# Mutating a minibinder against bacterial chromate reductase

The starting design is an 81-residue minibinder that lays two helices and an N-terminal loop against bacterial chromate reductase.

Target sequence: MNAASDNNQDIKILAFAGSLRSGSYNKAILRAAKKLAPKSMNIHIFDLEGIPLYNADVEANGDPGRVMEFKEAIRRSDGLLIATPEYNHGVPAVTKNAIDWASRPAKNAPLNEKPVGILGASPGRTGSARGQSQLRQAFEFTNSYCMPQPEILVSLAHKKFDNDGALTDETTRKYLEKYLEALYDWINKFSDQ

Starting binder: GGRYNEDNDDDDKEQRKRIFRYLKRRYRYLKKLDDDDDDKEEGLKRFKRYAKGVYKHIFKYDDDDAFKKQIKRFYKYVKKN

Predicted starting complex, target first:
């Protein structure tokens, strides 16, 4: 009964990490999310490699190929899942640049009315708290629907993943499962538009 | 409950303040737009949709009755205007 109900409402999530580094804990947490997600949540992880810095002159000549792919993946998704690190108490350049491109053109942006989940992982104590906060602020202007809670701030990430990048911490796994359940509900609140 | 971090018991209170500040700030911004601005009407429709989503989500996932009441009152005010 409940399993049949879950199978009838599949959602597509576009996920990306705000890091290009292969060993990033933010890439690792997204892989863990994909493994833990129920079958009704189809998480596609998009690599930001190859997306150039936003430049209005570049945009005027037509979106670069990787930007076109990124925007189209966002458009086809029902919602976003973004794992961001924190550099210098803020959102990393890679993360912000992805948002800057995806917010264009302003009138018909891929980010418009898009539900968004944010989380982050860090070897430090903050779990990317300020990076996540700055990213939420950027979404104020893009008319995106950031999920207000829960938030996931994975501190001391080096102790919570093994050498292969698999999530080993049971408490973090439980939080991620609850987070994904909330994100599923959040995205579905906006799917009947 | 709505912030998952191993070392931070006061984080829920701070998160609730952030959520409400965001809602108020966004609503004030939209209300300041010129009445004949096409973006104002569409922006307020989207915001009402977002505010409703937040209201329902907070009622499901937050356990603080005072915060729930605060969000409900805000949503009702926005809906009326």
């Amino acid at each position: 009964m409940n399993a049949a109900s879950d199978n009838n409402q599949d959602i597509k999530i576009l996920a990306f990490a705000g890091s290009l580094r292969s060993g990033s804990y933010n890439k690792a947490i997204l892989r863990a999310a994909k493994k833990l997600a129920p079958k009704s949540m189809n998480i596609h992880i998009f690599d930001l490699e190859g997306i150039p810095l936003y430049n209005a002159d570049v945009e005027a000549n037509g979106d670069p190929g990787r930007v076109m792919e990124f925007k189209e993946a966002i458009r086809r998704s029902d919602g976003l899942l973004i794992a961001t690190p924190e550099y210098n108490h803020g959102v990393p350049a890679v993360t912000k640049n992805a948002i800057d491109w995806a917010s264009r053109p302003a009138k018909n942006a891929p980010l418009n009315e898009k539900p968004v989940g944010i989380l982050g992982a860090s070897p430090g104590r903050t779990g990317s708290a300020r990076g996540q906060s700055q990213l939420r602020q950027a979404f104020e202007f893009t008319n995106s629907y950031c999920m207000p809670q829960p938030e996931i701030l994975v501190s001391l990430a080096h102790k919570k993943f093994d050498n292969d990048g698999a999530l080993t911490d049971e408490t973090t796994r439980k939080y991620l499962e609850k987070y994904l359940e909330a994100l599923y509900d959040w995205i579905n609140k906006f799917s009947d538009q | 409950g709505g912030r998952y971090n191993e070392d931070n018991d006061d984080d829920d209170k701070e998160q609730r303040k952030r959520i409400f500040r965001y809602l108020k700030r966004r609503y004030r911004y939209l209300k300041k737009l010129d009445d004949d601005d096409d973006d104002k009407e569409e922006g307020l429709k989207r915001f009402k949709r977002y505010a409703k989503g937040v209201y329902k989500h907070i009622f499901k996932y937050d356990d603080d009755d005072a915060f729930k009441k605060q969000i409900k009152r805000f949503y009702k005010y926005v809906k009326k205007n």

The binder's loop forms backbone hydrogen bonds with target Glu151 and Leu153. Its first helix runs past target Glu140 and Pro148, while its second covers Tyr145, Trp186 and Phe190.

Every structure and binding effect here comes from computation rather than experiment. Each candidate carries one mutation in the parent, the best binder so far.

## Asp62Gly

Q: Binder Asp62, in a loop, hydrogen-bonds to target Gln149. Does the Asp62Gly candidate hold on more tightly?

A: Seemingly not; its predicted grip loosens. Glycine only grazes Gln149, and binder Gln15 also loses its hydrogen bond to that residue. Contacts gained elsewhere apparently cannot compensate, so Asp62 stays.

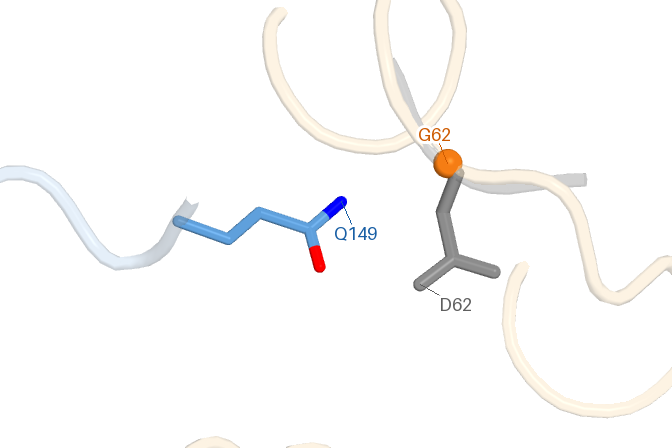
Asp62Gly beside target Gln149, with the old side chain gray, the new one orange and target residues blue. Dashes in these pictures mark polar contacts in a single prediction; the text follows the consensus of the predictions, so the two can differ.

## His57Arg

Q: In the binder's second helix, His57 nestles among target Met147, Pro148, Ala182 and Trp186, hydrogen-bonding to Lys189 and the Gln149 backbone. Plainly, does His57Arg help or harm binding?

A: It harms predicted binding severely. The candidate cannot be placed reliably on the target, so its contacts are unknown. Arginine may be too long and charged for this largely nonpolar niche. His57 stays.

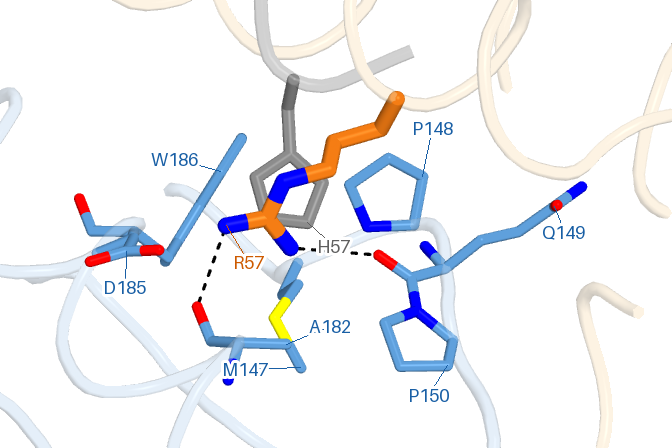
His57Arg among target residues including Met147, Pro148, Ala182 and Trp186.

## Gln15Val

Q: Gln15, in the binder's first helix, hydrogen-bonds to target Gln149 and rests against Glu151. How does Gln15Val change affinity?

A: It probably raises it, according to the model. Valine gives up the hydrogen bond but still meets Glu151, and binder Ile19 now reaches target Gln149. A compact nonpolar side chain may seat the helix better, even though binder His57 loses its bond to target Lys189. This candidate becomes the parent.

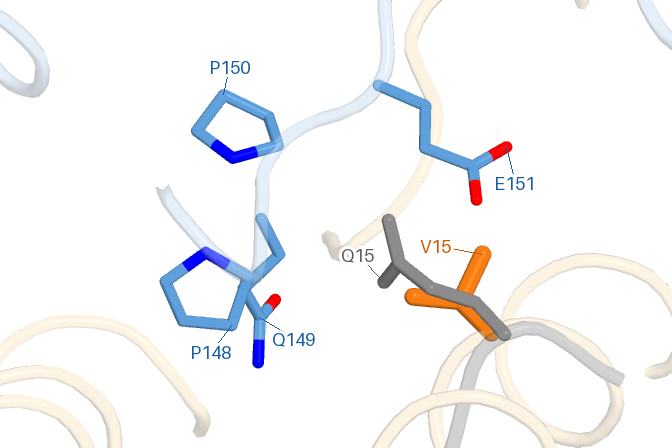
Gln15Val beside target Pro148, Gln149, Pro150 and Glu151.

## Arg18Ser

Q: Binder Arg18, in the first helix, forms a salt bridge with target Glu151, hydrogen-bonds to the Pro148 backbone and lies against the like-charged Arg136. Does binding get worse or better with Arg18Ser?

A: Much worse, the prediction says. Serine makes no lasting contact, and binder Arg3 and Ile19 lose packing too. Arginine's long polar reach seems to be worth far more than relief from any repulsion. Arg18 stays.

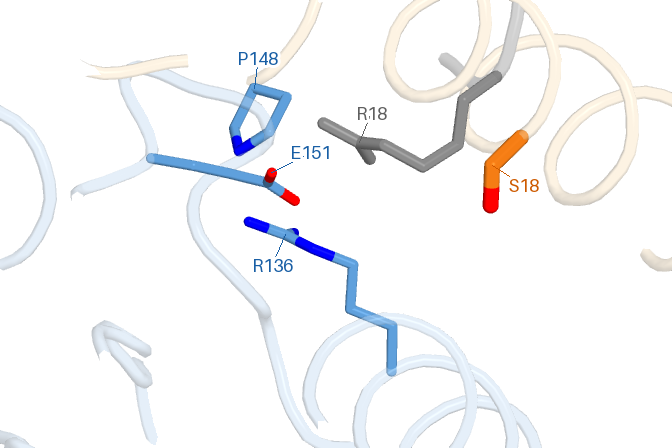
Arg18Ser with target Arg136, Pro148 and Glu151.

## Arg46Glu

Q: Arg46, in the binder's second helix, touches target Asn143 and forms a salt bridge with Glu113. Is Arg46Glu a gain-of-affinity mutation?

A: No, computed affinity is essentially unchanged. Glutamate puts a like charge near Glu113 but hydrogen-bonds to Asn143, while binder Glu6 gains a salt bridge with target Lys160. These effects may cancel, and the parent stands.

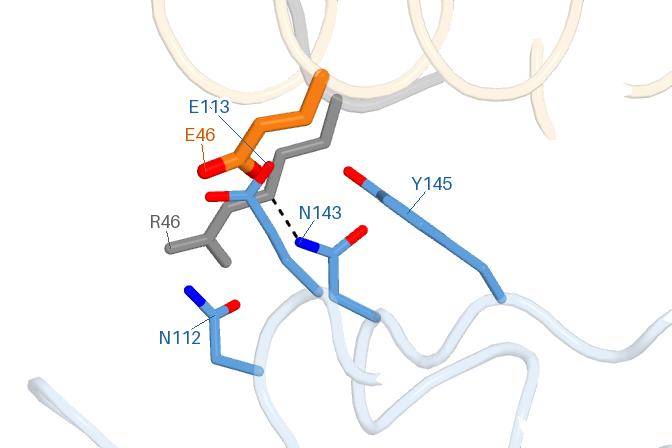
Arg46Glu with target Asn112, Glu113, Asn143 and Tyr145.

## Arg46Ile

Q: Binder Arg46 therefore still sits against target Glu113 and Asn143. Does the Arg46Ile candidate grip more tightly?

A: Seemingly yes, in the model. Isoleucine loses the salt bridge, stays against both residues and adds target Tyr145. Since either charge fares similarly here, nonpolar contact with that aromatic ring is the likely benefit. Ile46 joins Val15 in the parent.

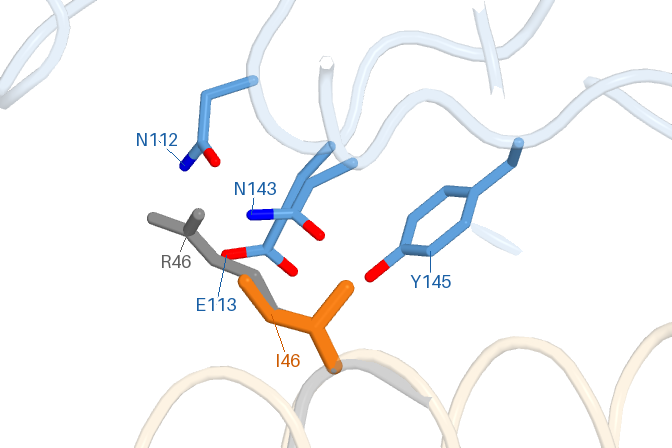
Arg46Ile with target Asn112, Glu113, Asn143 and Tyr145.

## Arg49Trp

Q: A turn along, binder Arg49 forms salt bridges with target Glu113 and Asp192, leans on Phe190 and hydrogen-bonds to its backbone. Does Arg49Trp help or harm?

A: It harms predicted binding. Tryptophan lies against target Tyr145 and Phe190, but the salt bridges and hydrogen bond disappear. Aromatic contact appears a poor trade for them, so Arg49 stays.

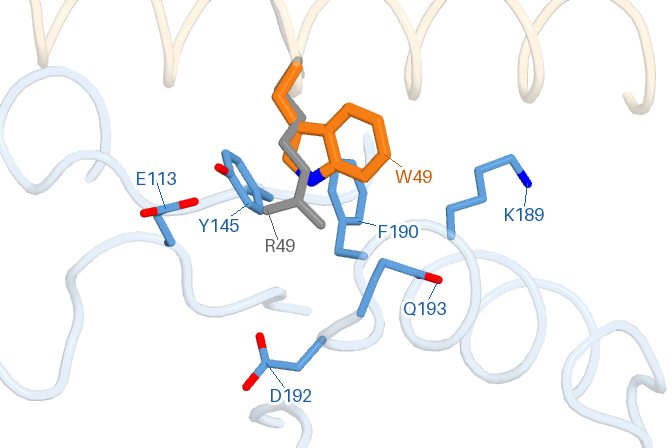
Arg49Trp among target residues including Glu113, Tyr145, Phe190 and Asp192.

## Arg26Lys

Q: Arg26, in the binder's first helix, hydrogen-bonds to target Asn143. What does Arg26Lys do to affinity?

A: Probably little, by the computed comparison. Lysine keeps the charge but only brushes target Glu140 and Asn143, suggesting that the hydrogen bond contributes little. The parent is unchanged.

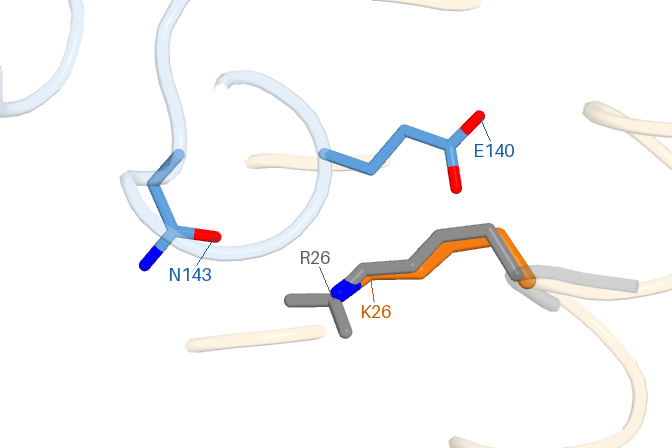
Arg26Lys near target Glu140 and Asn143.

## Lys45Arg

Q: Lys45, in the binder's second helix, has no persistent partner on the target. Is binding worse or better with Lys45Arg?

A: Most likely neither, as modelled. Arginine forms a salt bridge with target Glu113, while binder Arg49 loses its bridge to target Asp192. This looks like an even exchange, and Lys45 stays.

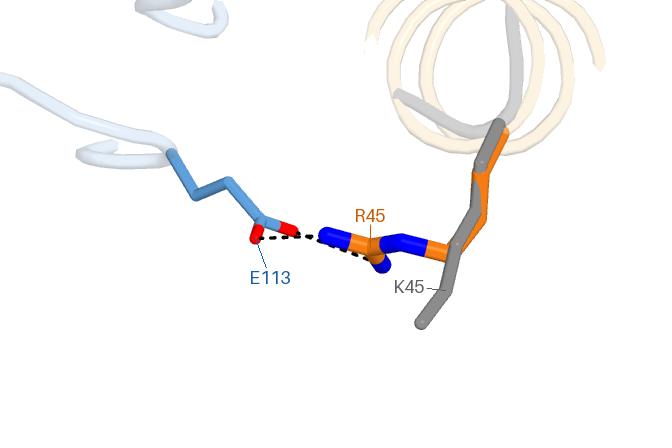
Lys45Arg near target Glu113.

## Val15Ala

Q: Binder Val15 rests against target Glu151. Does Val15Ala bring a gain in affinity?

A: No, it reduces predicted affinity. Alanine hardly reaches Glu151, and binder Ile19 loses target Gln149, though other contacts form. Alanine generally suits helices better, so valine's advantage probably lies in filling this space. Val15 stays.

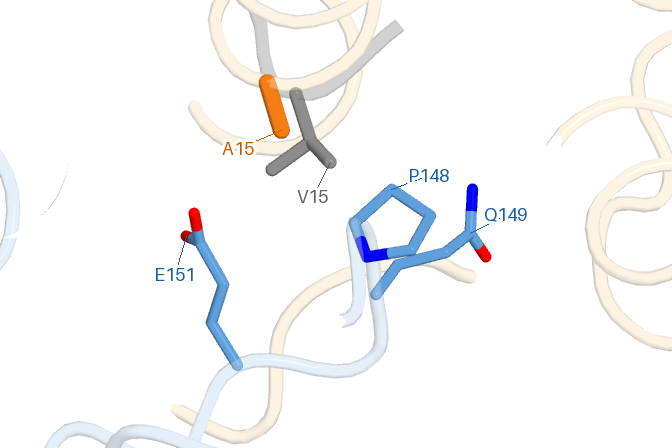
Val15Ala beside target Pro148, Gln149 and Glu151.

## Asn5Gly

Q: Asn5, in the binder's N-terminal loop, lies against target Leu153. Does Asn5Gly tighten the hold?

A: Seemingly not; the modelled grip stays similar. Glycine just skims target Leu153 and Tyr175, which suggests that the asparagine side chain adds little. The parent stands.

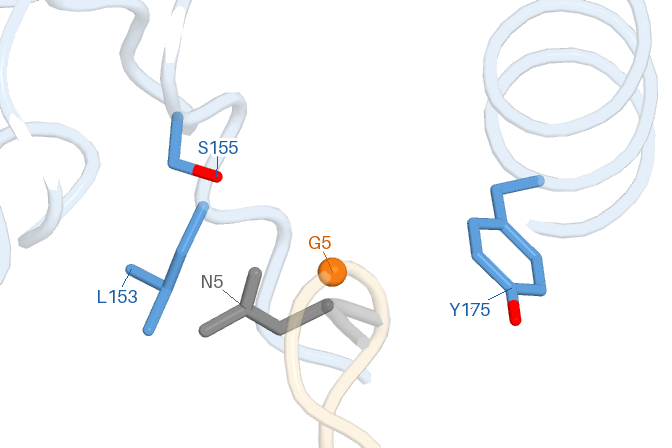
Asn5Gly near target Leu153, Ser155 and Tyr175.

## Gly53Tyr

Q: Gly53, in the binder's second helix, makes glancing contact with target Trp186, Lys189 and Phe190. Put plainly, is Gly53Tyr helpful or harmful?

A: Very harmful, by prediction. No reliable bound arrangement emerges, so there are no new contacts to read. Glycine may let the helix approach so closely that a tyrosine ring has no room. Gly53 stays.

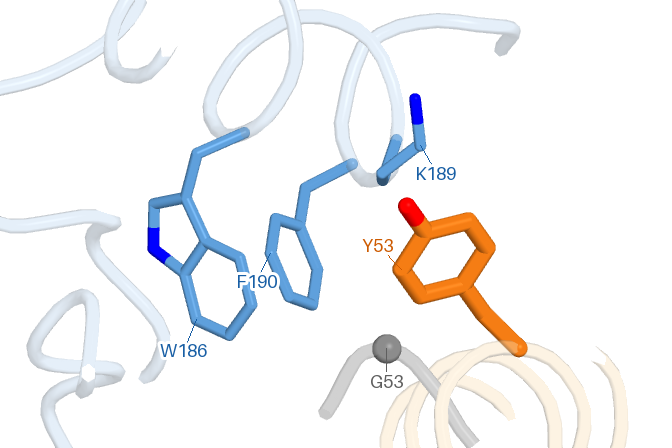
Gly53Tyr with target Trp186, Lys189 and Phe190.

## Arg3Met

Q: Arg3, in the binder's N-terminal loop, lies along target Glu151 and Leu153, forming a salt bridge with the glutamate. How does Arg3Met affect affinity?

A: It is expected to leave it about the same. Methionine keeps the packing without the charge, so the side chain's body may matter more than its tip. The parent retains Arg3.

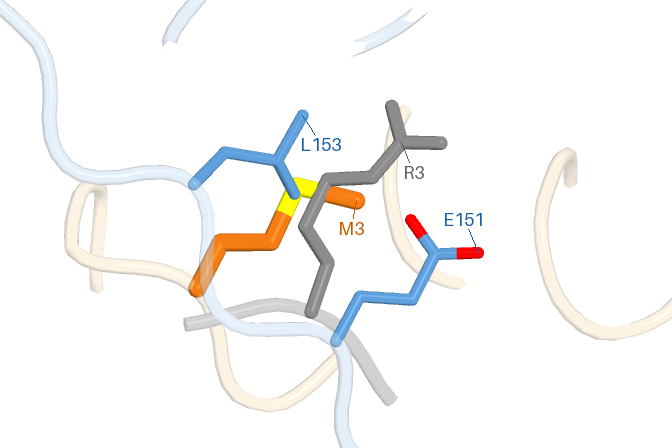
Arg3Met beside target Glu151 and Leu153.

## Lys56Ser

Q: Lys56, in the binder's second helix, touches target Lys189. Does binding weaken or improve with Lys56Ser?

A: Most likely neither, the model suggests. Serine hydrogen-bonds to Lys189, which binder His57 now touches too, but binder Arg49 loses its salt bridge with target Asp192. The changes may balance out. Lys56 stays.

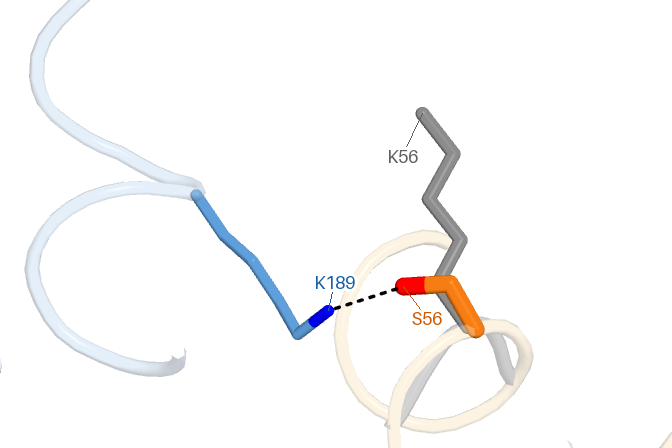
Lys56Ser beside target Lys189.

## Asn5Phe

Q: Binder Asn5 still meets target Leu153. Is Asn5Phe an affinity-raising mutation?

A: No, predicted affinity holds about level. Phenylalanine contacts target Leu153 and Ser155. With glycine, asparagine and phenylalanine faring alike, this position seems tolerant of size. The parent stands.

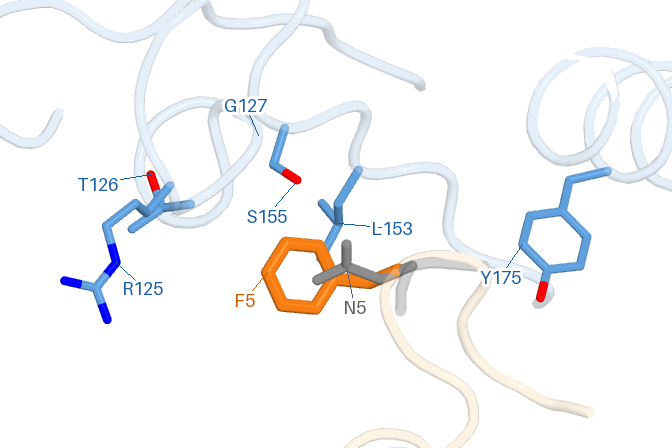
Asn5Phe among target residues including Leu153, Ser155 and Tyr175.

## The design with Gln15Val and Arg46Ile

The best design overall carries Gln15Val and Arg46Ile. It is predicted to bind far better than the starting design, and its interface is modelled with confidence.

Final binder: GGRYNEDNDDDDKEVRKRIFRYLKRRYRYLKKLDDDDDDKEEGLKIFKRYAKGVYKHIFKYDDDDAFKKQIKRFYKYVKKN

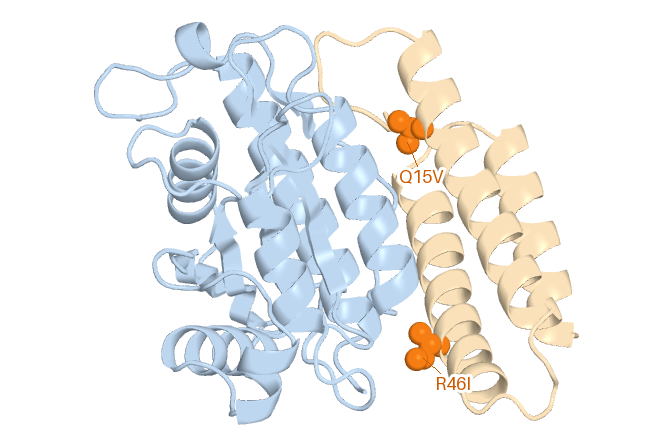
The final complex, with the target pale blue, the binder pale orange and the Gln15Val and Arg46Ile side chains as orange spheres.

## What this target wants from a binder

The predictions favor a close fit around target Pro148 and Trp186, made by binder Ile19, Tyr50, Val54 and His57, with tiny Gly53 alongside. Of these, only His57 and Gly53 are probed by mutation. Branched nonpolar side chains do best among those tried at binder positions 15 and 46: valine against target Glu151, and isoleucine against Tyr145.

They also favor particular polar anchors: binder Arg18 for target Glu151 and the Pro148 backbone, binder Arg49 for target Glu113 and Asp192, and binder Asp62 for target Gln149. Binder positions 3, 5, 26, 45 and 56 tolerate the replacements tried.

For predicted binding, avoid bulk at binder position 53, arginine at 57, shrinking Val15, and trading those polar anchors for tiny or aromatic side chains.